# Reading an antibody interface on a DUF4180 protein

The surface we are looking at is a stretch of helix, the acidic loop that follows it, and the edges of a neighboring strand, loops and helices. It belongs to our target, a DUF4180 domain-containing protein from Alphaproteobacteria, of which we may be seeing just one domain. An antibody Fv covers it.

Here is the target: MKVVELPKSGPLLSTEADAIDVIGSLYGEDADWIAIPVERMASDVWQLKTRLAGLFVQKLLNYRLHPAFIGDLSAEIAASDALRDYVRECNRRRDVLFVPTRAELDALL

And here is the starting antibody: VH: QVQLVESGGGLVKPGGSLRLSCVSSGFTSKYFISSWVRQAPGGGLEWVANIKTLIGAIYYVDSVKGRFTSSRDNTKNSLFLQLNSLRAEDTGIYYCTRMGLEGFNWGQGTLVTVSS VL: DVVLTQSPLSLPVILGQPASISCRSSQSLLSRMGFTDLNWFQQRPGQSPRRLIYKVSNRDSGVPERFSGSGSGTDFTLEISRVEAEDVGIYYCMQNTQNTFTFGQGTKVEIK

In silico complex, binder last:
Amino acid sequence: MKVVELPKSGPLLSTEADAIDVIGSLYGEDADWIAIPVERMASDVWQLKTRLAGLFVQKLLNYRLHPAFIGDLSAEIAASDALRDYVRECNRRRDVLFVPTRAELDALL
Amino acid sequence: QVQLVESGGGLVKPGGSLRLSCVSSGFTSKYFISSWVRQAPGGGLEWVANIKTLIGAIYYVDSVKGRFTSSRDNTKNSLFLQLNSLRAEDTGIYYCTRMGLEGFNWGQGTLVTVSS
Amino acid sequence: DVVLTQSPLSLPVILGQPASISCRSSQSLLSRMGFTDLNWFQQRPGQSPRRLIYKVSNRDSGVPERFSGSGSGTDFTLEISRVEAEDVGIYYCMQNTQNTFTFGQGTKVEIK
């Protein structure tokens, strides 16, 4: 399993067009997983009614690129039953992961 | 309309240095691959370096490793290529390119001549 | 390293007739993402290159329909269905399956 990790700083990701940009930028890396610090996502992504998270993630999965979101979303999860359930289901399926650290990601792969 | 403009080419003796610049404008994509591609007189295209903005990674063709260094200044939409320890074989037109949502774009090129 | 070999290297053509350029790769260009990352570029005399075709068969924006790409695995073809005077130039295949990209040698297309 090859993991490519994004830097913690940079332009924010949110849309399906951003996912297309991500896919195009990874040519040659042979990545199976992209580790995305949660700080790299626009905050409204975690409001699931926007559909941003679902569209972003599904676009990556269609191209066999698995996102792993690295960091702390406990405040967002506490504020949203929908996000909590989404995170739980993703982690149960293991094709999209939410983990606190890169080391914990590596332990699961 | 998108645009890439290279500058900084010139005539230099073997062992010398040049710094090439590429200024971009009109692009809206957040992530892309920038590249330097060169073309010897009467010759084909050779990829020199890839700069992937998403991950901040830079890759070089083996023949220039240790001699060429690329960098990017996002505040000025500028890509740079520092050419050190130049050899006659480095002579050519150097193009800046950008691959992303706006397609595959090329600048006009800047000429580097390495000659005694 | 991926080596791309074009044939022919020189292609004299007759206006209005078809033309075909071959590109062979030393290894499969199928990426882990399920794409075949083979591109075709055109360089007209005195101009910068421009992309014609990406991912084997997709025409880039503004590229005339007379250009088409095909192939799979290691063997690829660019076709011009009816050559026009503006098609004179050098054509390159290129792969972007690696961190360092590679070009074929080029095929010079000239009007006979």

Residues are numbered sequentially along each chain, without an antibody numbering scheme. Nothing here is measured at the bench: structures and binding changes alike are computed.

At the start, the heavy chain lies over the target's Asp18, Asp21, Val22, Ser25 and Leu26 and reaches the loop at Glu29. The light chain meets the target's Asp30, Asp32 and Tyr63, and both chains touch its Tyr27. Each variant is built on the running best and compared with it.

## Heavy-chain Lys30 to His and Lys52 to Ile, light-chain Met33 to Phe

Predicted binding is sharply reduced. In the starting design, heavy-chain Lys30 forms a salt bridge with the target's Asp18, heavy-chain Lys52 forms one with Glu29, and light-chain Met33 only grazes the surface. The variant has no reliable pose, so we cannot read its contacts. Removing positive charge from an acidic site may hurt, but we cannot single out a mutation.

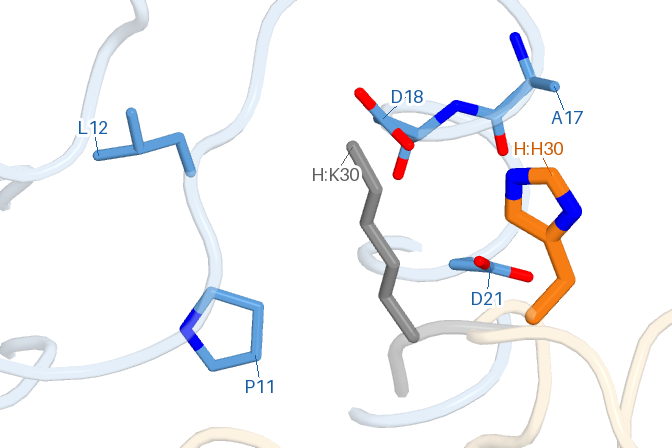
Heavy-chain Lys30 to His, laid onto the earlier pose near the target's Asp18 and Asp21, with the old side chain gray, the new one orange and target residues blue. Dashes in these pictures mark polar contacts in a single prediction; the text counts only contacts that most of the models share.

## Heavy-chain Tyr59 to His, light-chain Arg32 to Leu

This pair is expected to reduce affinity greatly, and its placement is uncertain. Heavy-chain Tyr59 hydrogen-bonds to the target's Glu29, while light-chain Arg32 rests on Asp30 and pairs with Asp32. Histidine has a shorter reach and leucine has no charge, so either could loosen the hold on the acidic loop.

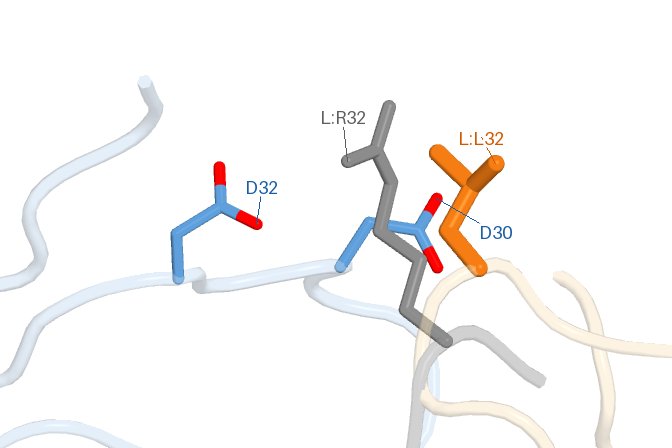
Light-chain Arg32 to Leu, with the target's Asp30 and Asp32.

## Heavy-chain Tyr31 to Arg, Phe32 to Gly and Lys52 to Tyr

Predicted binding falls steeply, with no dependable pose. Heavy-chain Tyr31 normally lies against the target's Pro11, Leu13 and Asp21 and hydrogen-bonds to Arg40, so an arginine here could meet a like charge. Heavy-chain Phe32 hardly touches the target, though glycine might unsettle its loop, and tyrosine cannot replace the salt bridge of heavy-chain Lys52.

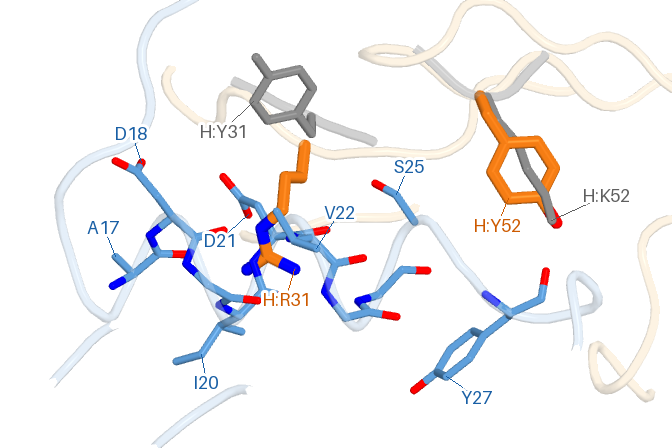
Heavy-chain Tyr31 to Arg and Lys52 to Tyr, laid onto the earlier pose beside target residues including Asp21, Ser25 and Tyr27.

## Light-chain Met33 to Arg

This mutation is expected to enhance affinity, and it becomes the running best. Where methionine brushes the target's Ile23, Leu26 and Tyr63, arginine packs against Tyr63 and hydrogen-bonds to the backbone of Ala31. Its long stem and polar tip seem to suit a spot offering both a ring and exposed backbone. Heavy-chain Leu101 also settles against the target's Gly24, Tyr27 and Tyr63.

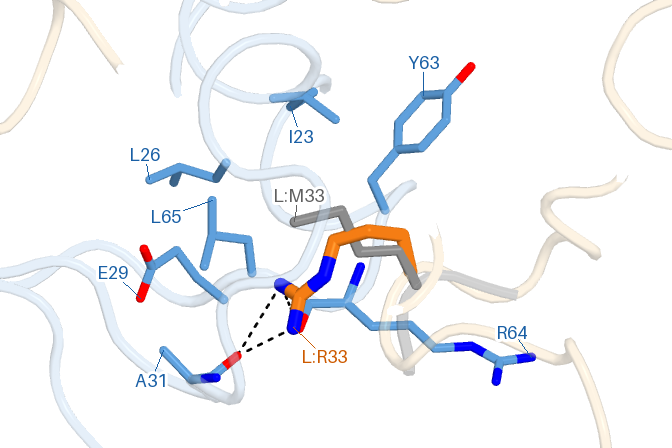
Light-chain Met33 to Arg, with target residues including Ala31 and Tyr63.

## Heavy-chain Leu54 to Ala and Gly56 to Asp

Here predicted binding is reduced. Heavy-chain Leu54 covers the target's Leu6, Val22, Ser25 and Leu26; alanine trades that packing for a backbone hydrogen bond to Ser25. The new aspartate just skims the target's Pro7, and heavy-chain Leu101 loses its contact with Gly24 and its bond to Tyr27. Either mutation, or the combination, could be responsible.

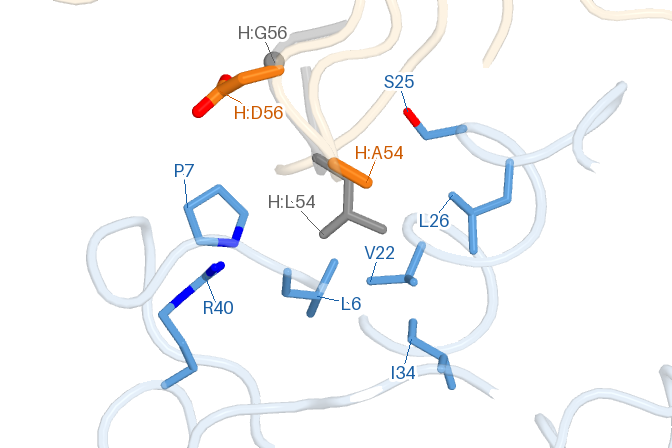
Heavy-chain Leu54 to Ala and Gly56 to Asp, with target residues including Leu6, Pro7, Val22 and Ser25.

## Heavy-chain Lys52 to Ser, light-chain Arg33 to Leu

The expected loss of affinity is large, and the antibody cannot be placed with confidence. Serine gives up the salt bridge to the target's Glu29, and leucine has no polar tip for the backbone of Ala31. We cannot separate the two effects.

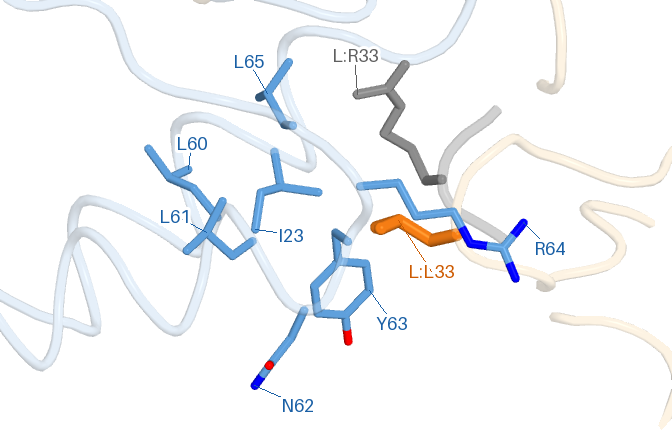
Light-chain Arg33 to Leu, laid onto the earlier pose near the target's Ile23, Tyr63 and Leu65.

## Heavy-chain Lys30 to His, light-chain Arg33 to Leu and Asn99 to His

Predicted binding is much reduced, again without a trustworthy pose. The side chains being replaced engage the target at Asp18, at Ala31 and Tyr63, and at Gly28, respectively. Disturbing so many parts of the footprint together may be more than the interface can absorb.

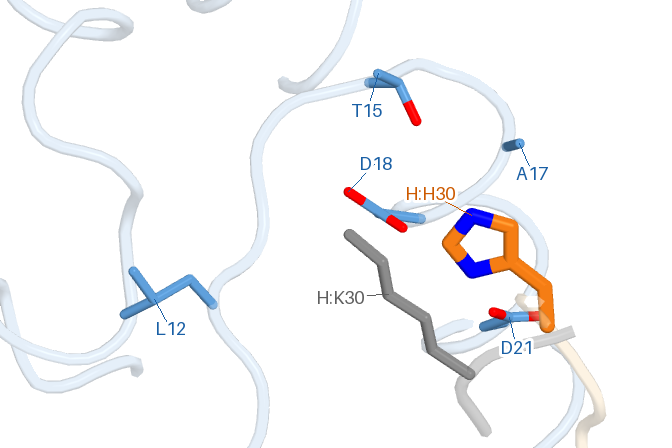
Heavy-chain Lys30 to His, with target residues including Leu12, Asp18 and Asp21.

## Heavy-chain Ser29 to Leu

Predicted binding is essentially unchanged, so serine stays. Leucine turns a glancing contact with the target's Asp21 into real packing, but a hydrocarbon side chain probably has little to gain from a carboxylate.

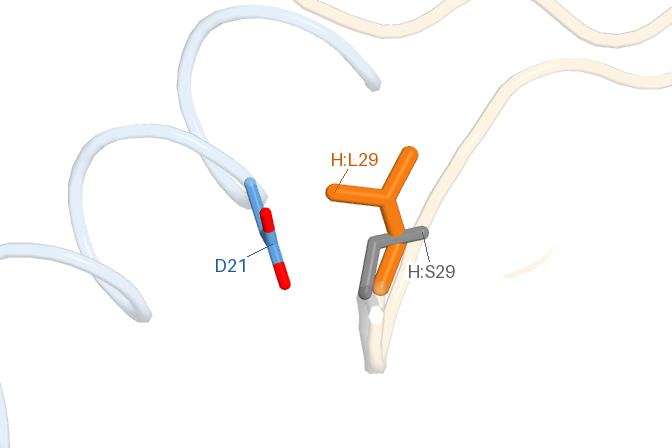
Heavy-chain Ser29 to Leu, beside the target's Asp21.

## Heavy-chain Tyr59 to Lys and Leu101 to Val, light-chain Phe35 to Tyr

These mutations are expected to reduce affinity severely. Heavy-chain Leu101 packs against the target's Ile20, Ile23, Gly24 and Tyr63, whereas the shorter valine only brushes Ile20 and Asp21. The lysine, despite its charge, makes no lasting contact in place of the bond to the target's Glu29. Light-chain Tyr35 gains a hydrogen bond to the target's Gly28 backbone but leaves Tyr63. Lost hydrophobic packing is a plausible contributor.

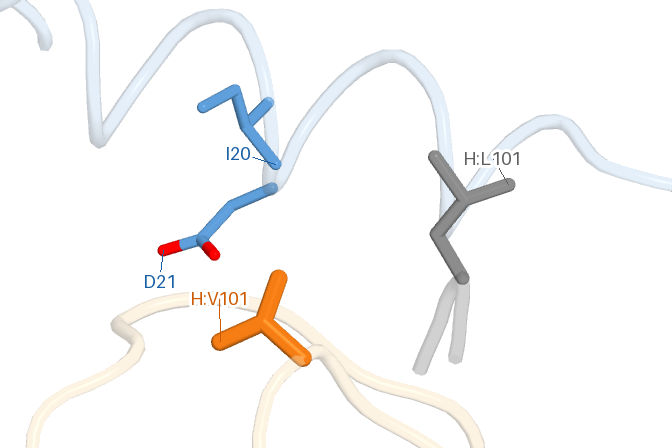
Heavy-chain Leu101 to Val, with the old binder laid onto the new pose near the target's Ile20 and Asp21.

## Heavy-chain Phe32 to Pro, light-chain Arg33 to Tyr

Predicted binding is reduced. Locally, little changes: proline grazes the target's Ser25 as phenylalanine does, and tyrosine keeps the contacts with Ala31 and Tyr63. Elsewhere, the heavy chain gains contacts with the target's Asp21 and loses packing on Tyr27 and Glu29. That suggests a shift in seating, which either mutation might cause.

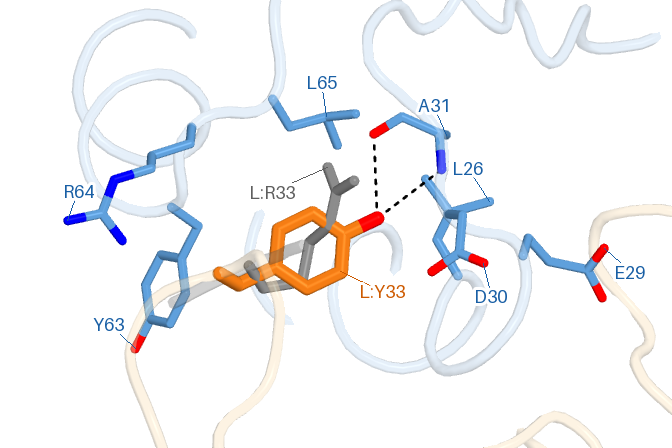
Light-chain Arg33 to Tyr, with target residues including Ala31 and Tyr63.

## Heavy-chain Leu54 to Ala, light-chain Thr97 to Ile and Asn99 to Arg

Predicted binding is improved, and all three mutations enter the running best. Light-chain Asn99 only rests on the target's Gly28, but arginine reaches Glu29 and forms a salt bridge. Isoleucine, like threonine, scarcely meets the target's Gly28. Alanine sheds the leucine's packing, while heavy-chain Tyr31 picks up the target's Val22.

The salt bridge is an appealing explanation, though it is not tested alone. Notice that we have now seen this same alanine with opposite outcomes, depending on its companions.

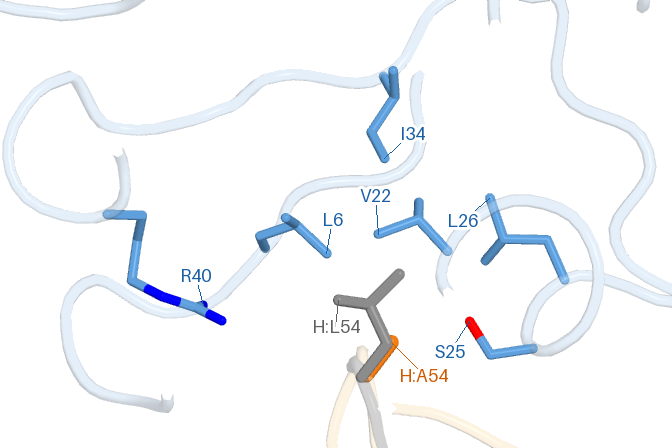
Heavy-chain Leu54 to Ala, with target residues including Leu6, Val22, Ser25 and Leu26.

## Heavy-chain Lys30 to Thr and Tyr59 to Met, light-chain Arg33 to Lys

Expected affinity drops a long way, and no convincing pose emerges. Threonine cannot form a salt bridge with the target's Asp18, and methionine lacks the hydroxyl that meets Glu29. Light-chain Arg33 now bonds to the target's backbone at both Ala31 and Tyr63; lysine keeps the charge but may not span that gap. Any of these could matter.

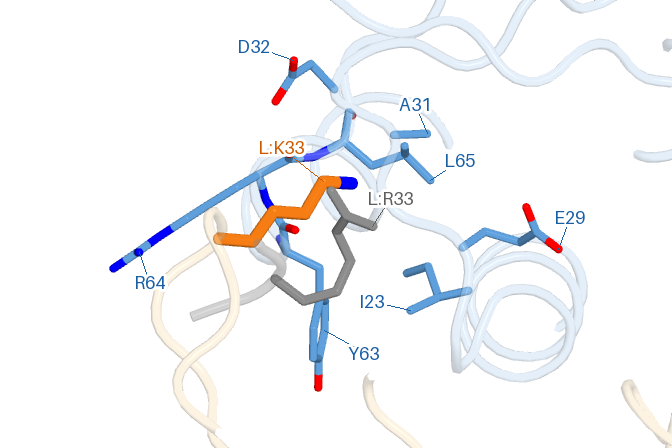
Light-chain Arg33 to Lys, laid onto the earlier pose near the target's Ala31, Tyr63 and Leu65.

## Heavy-chain Met99 to Gln

This change is expected to reduce affinity. Methionine packs against the target's Tyr27, while the similarly sized but polar glutamine hardly reaches it. Nearby, heavy-chain Leu101 loses contact with the target's Ile23 and Gly24, along with its backbone bond to Tyr27. A nonpolar residue here probably helps seat the whole loop.

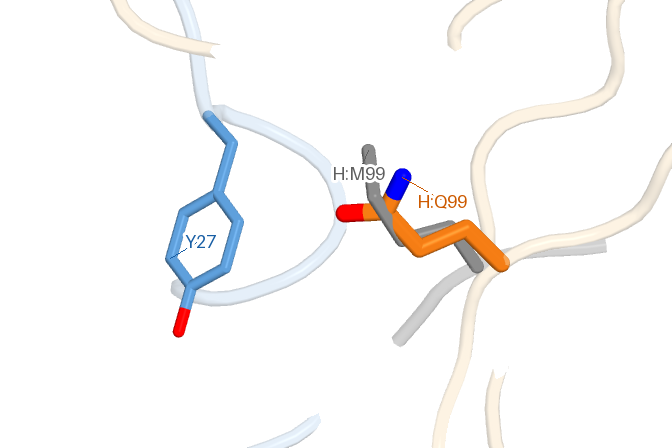
Heavy-chain Met99 to Gln, beside the target's Tyr27.

## Heavy-chain Ser34 to Gly and Lys52 to Ala

Predicted binding is improved, and we carry both mutations forward. Neither serine nor glycine makes a steady target contact. Alanine surrenders the lysine's salt bridge to the target's Glu29 and its hydrogen bond to the Tyr27 backbone, and heavy-chain Ile33 and Met99 come off Tyr27. In return, the backbones of heavy-chain Phe32, Thr53 and Ala54 all hydrogen-bond to the target's Ser25.

Smaller side chains may let these loops approach more closely, with light-chain Arg99 now attending to the target's Glu29. So heavy-chain Lys52 is dispensable in this setting, and the earlier losses on replacing it may reflect the accompanying mutations or a different background.

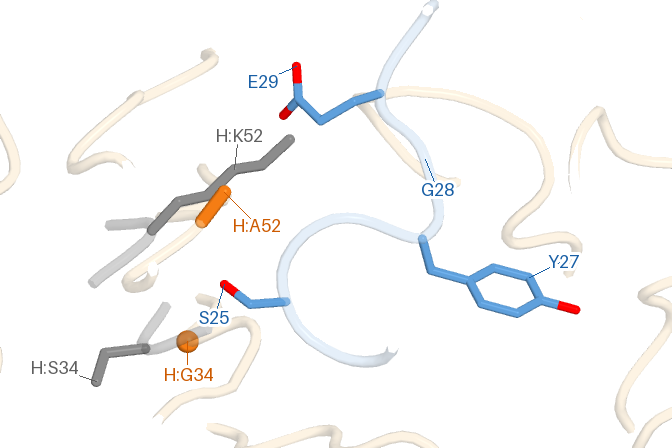
Heavy-chain Lys52 to Ala and Ser34 to Gly, with the target's Ser25, Tyr27, Gly28 and Glu29.

## Light-chain Arg33 to Val

Predicted binding is drastically reduced, and the pose becomes unreliable. In the running best, this arginine packs against the target's Tyr27, Tyr63 and Leu65 and bonds to the Ala31 backbone. Short, branched valine probably cannot do either job. As a lone mutation, it ties the loss directly to this position.

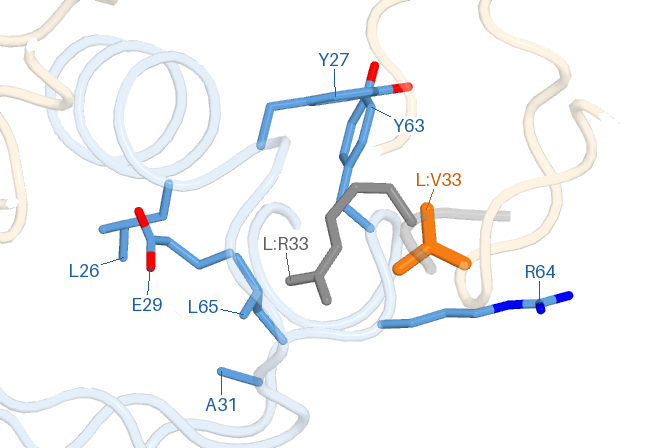
Light-chain Arg33 to Val, laid onto the earlier pose near the target's Tyr27, Ala31, Tyr63 and Leu65.

## Light-chain Lys55 to Ala

A large reduction in affinity is expected. Yet the lysine only grazes the target's Tyr27 at this stage, and alanine simply loses that touch. Farther away, heavy-chain Ala54 and Ile55 leave the target's Leu26, while heavy-chain Tyr31 and Ile33 regain contacts. The contacts do not explain the size of the effect; charge or loop support may be involved.

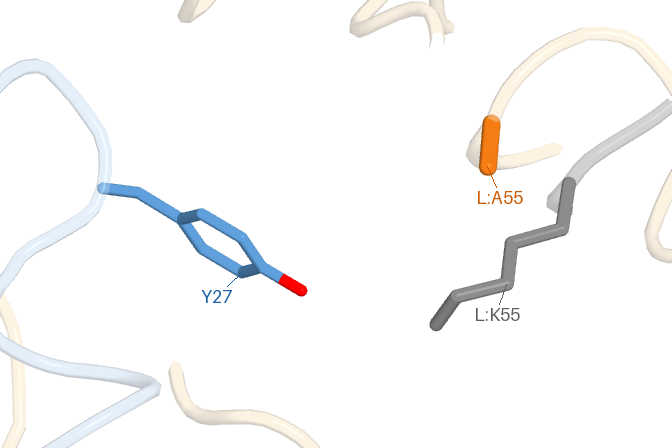
Light-chain Lys55 to Ala, beside the target's Tyr27.

## The best design

The overall best combines heavy-chain Ser34 to Gly, Lys52 to Ala and Leu54 to Ala with light-chain Met33 to Arg, Thr97 to Ile and Asn99 to Arg. Its predicted binding is far better than the starting antibody's, and its interface is modelled with confidence.

Here is its sequence: VH: QVQLVESGGGLVKPGGSLRLSCVSSGFTSKYFIGSWVRQAPGGGLEWVANIATAIGAIYYVDSVKGRFTSSRDNTKNSLFLQLNSLRAEDTGIYYCTRMGLEGFNWGQGTLVTVSS VL: DVVLTQSPLSLPVILGQPASISCRSSQSLLSRRGFTDLNWFQQRPGQSPRRLIYKVSNRDSGVPERFSGSGSGTDFTLEISRVEAEDVGIYYCMQNIQRTFTFGQGTKVEIK

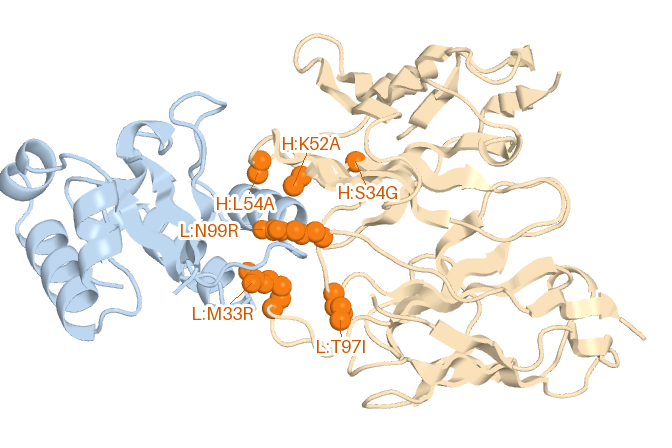
The whole final complex, with the target pale blue, the binder pale orange and the side chains that differ from the start shown as orange spheres.

## What this target wants from a binder

The predictions favor long, positively charged side chains along the target's acidic loop. The clearest case is light-chain Arg33, which joins packing on the target's Tyr27, Tyr63 and Leu65 to a bond with the Ala31 backbone. Light-chain Arg32 pairs with the target's Asp30 and Asp32, and light-chain Arg99 with Glu29, which also takes a hydrogen bond from heavy-chain Tyr59. Across the footprint, heavy-chain Lys30 pairs with the target's Asp18, and heavy-chain Tyr31 lies against Pro11, Asp21 and Val22. Apart from light-chain Arg33, these positions are only tested in combination.

Around the target's Ile20, Ile23, Tyr27 and Tyr63, the predictions favor nonpolar bulk, supplied by heavy-chain Leu101 and light-chain Phe35. Near the target's Ser25, they favor small residues at heavy-chain positions 34, 52 and 54, as a set, apparently so that the backbone can do the bonding.

They argue against a short hydrophobic residue at light-chain 33, glutamine at heavy-chain 99 and alanine at light-chain 55. Those last two positions remind us that a residue with little direct contact in the best design can still matter to predicted binding.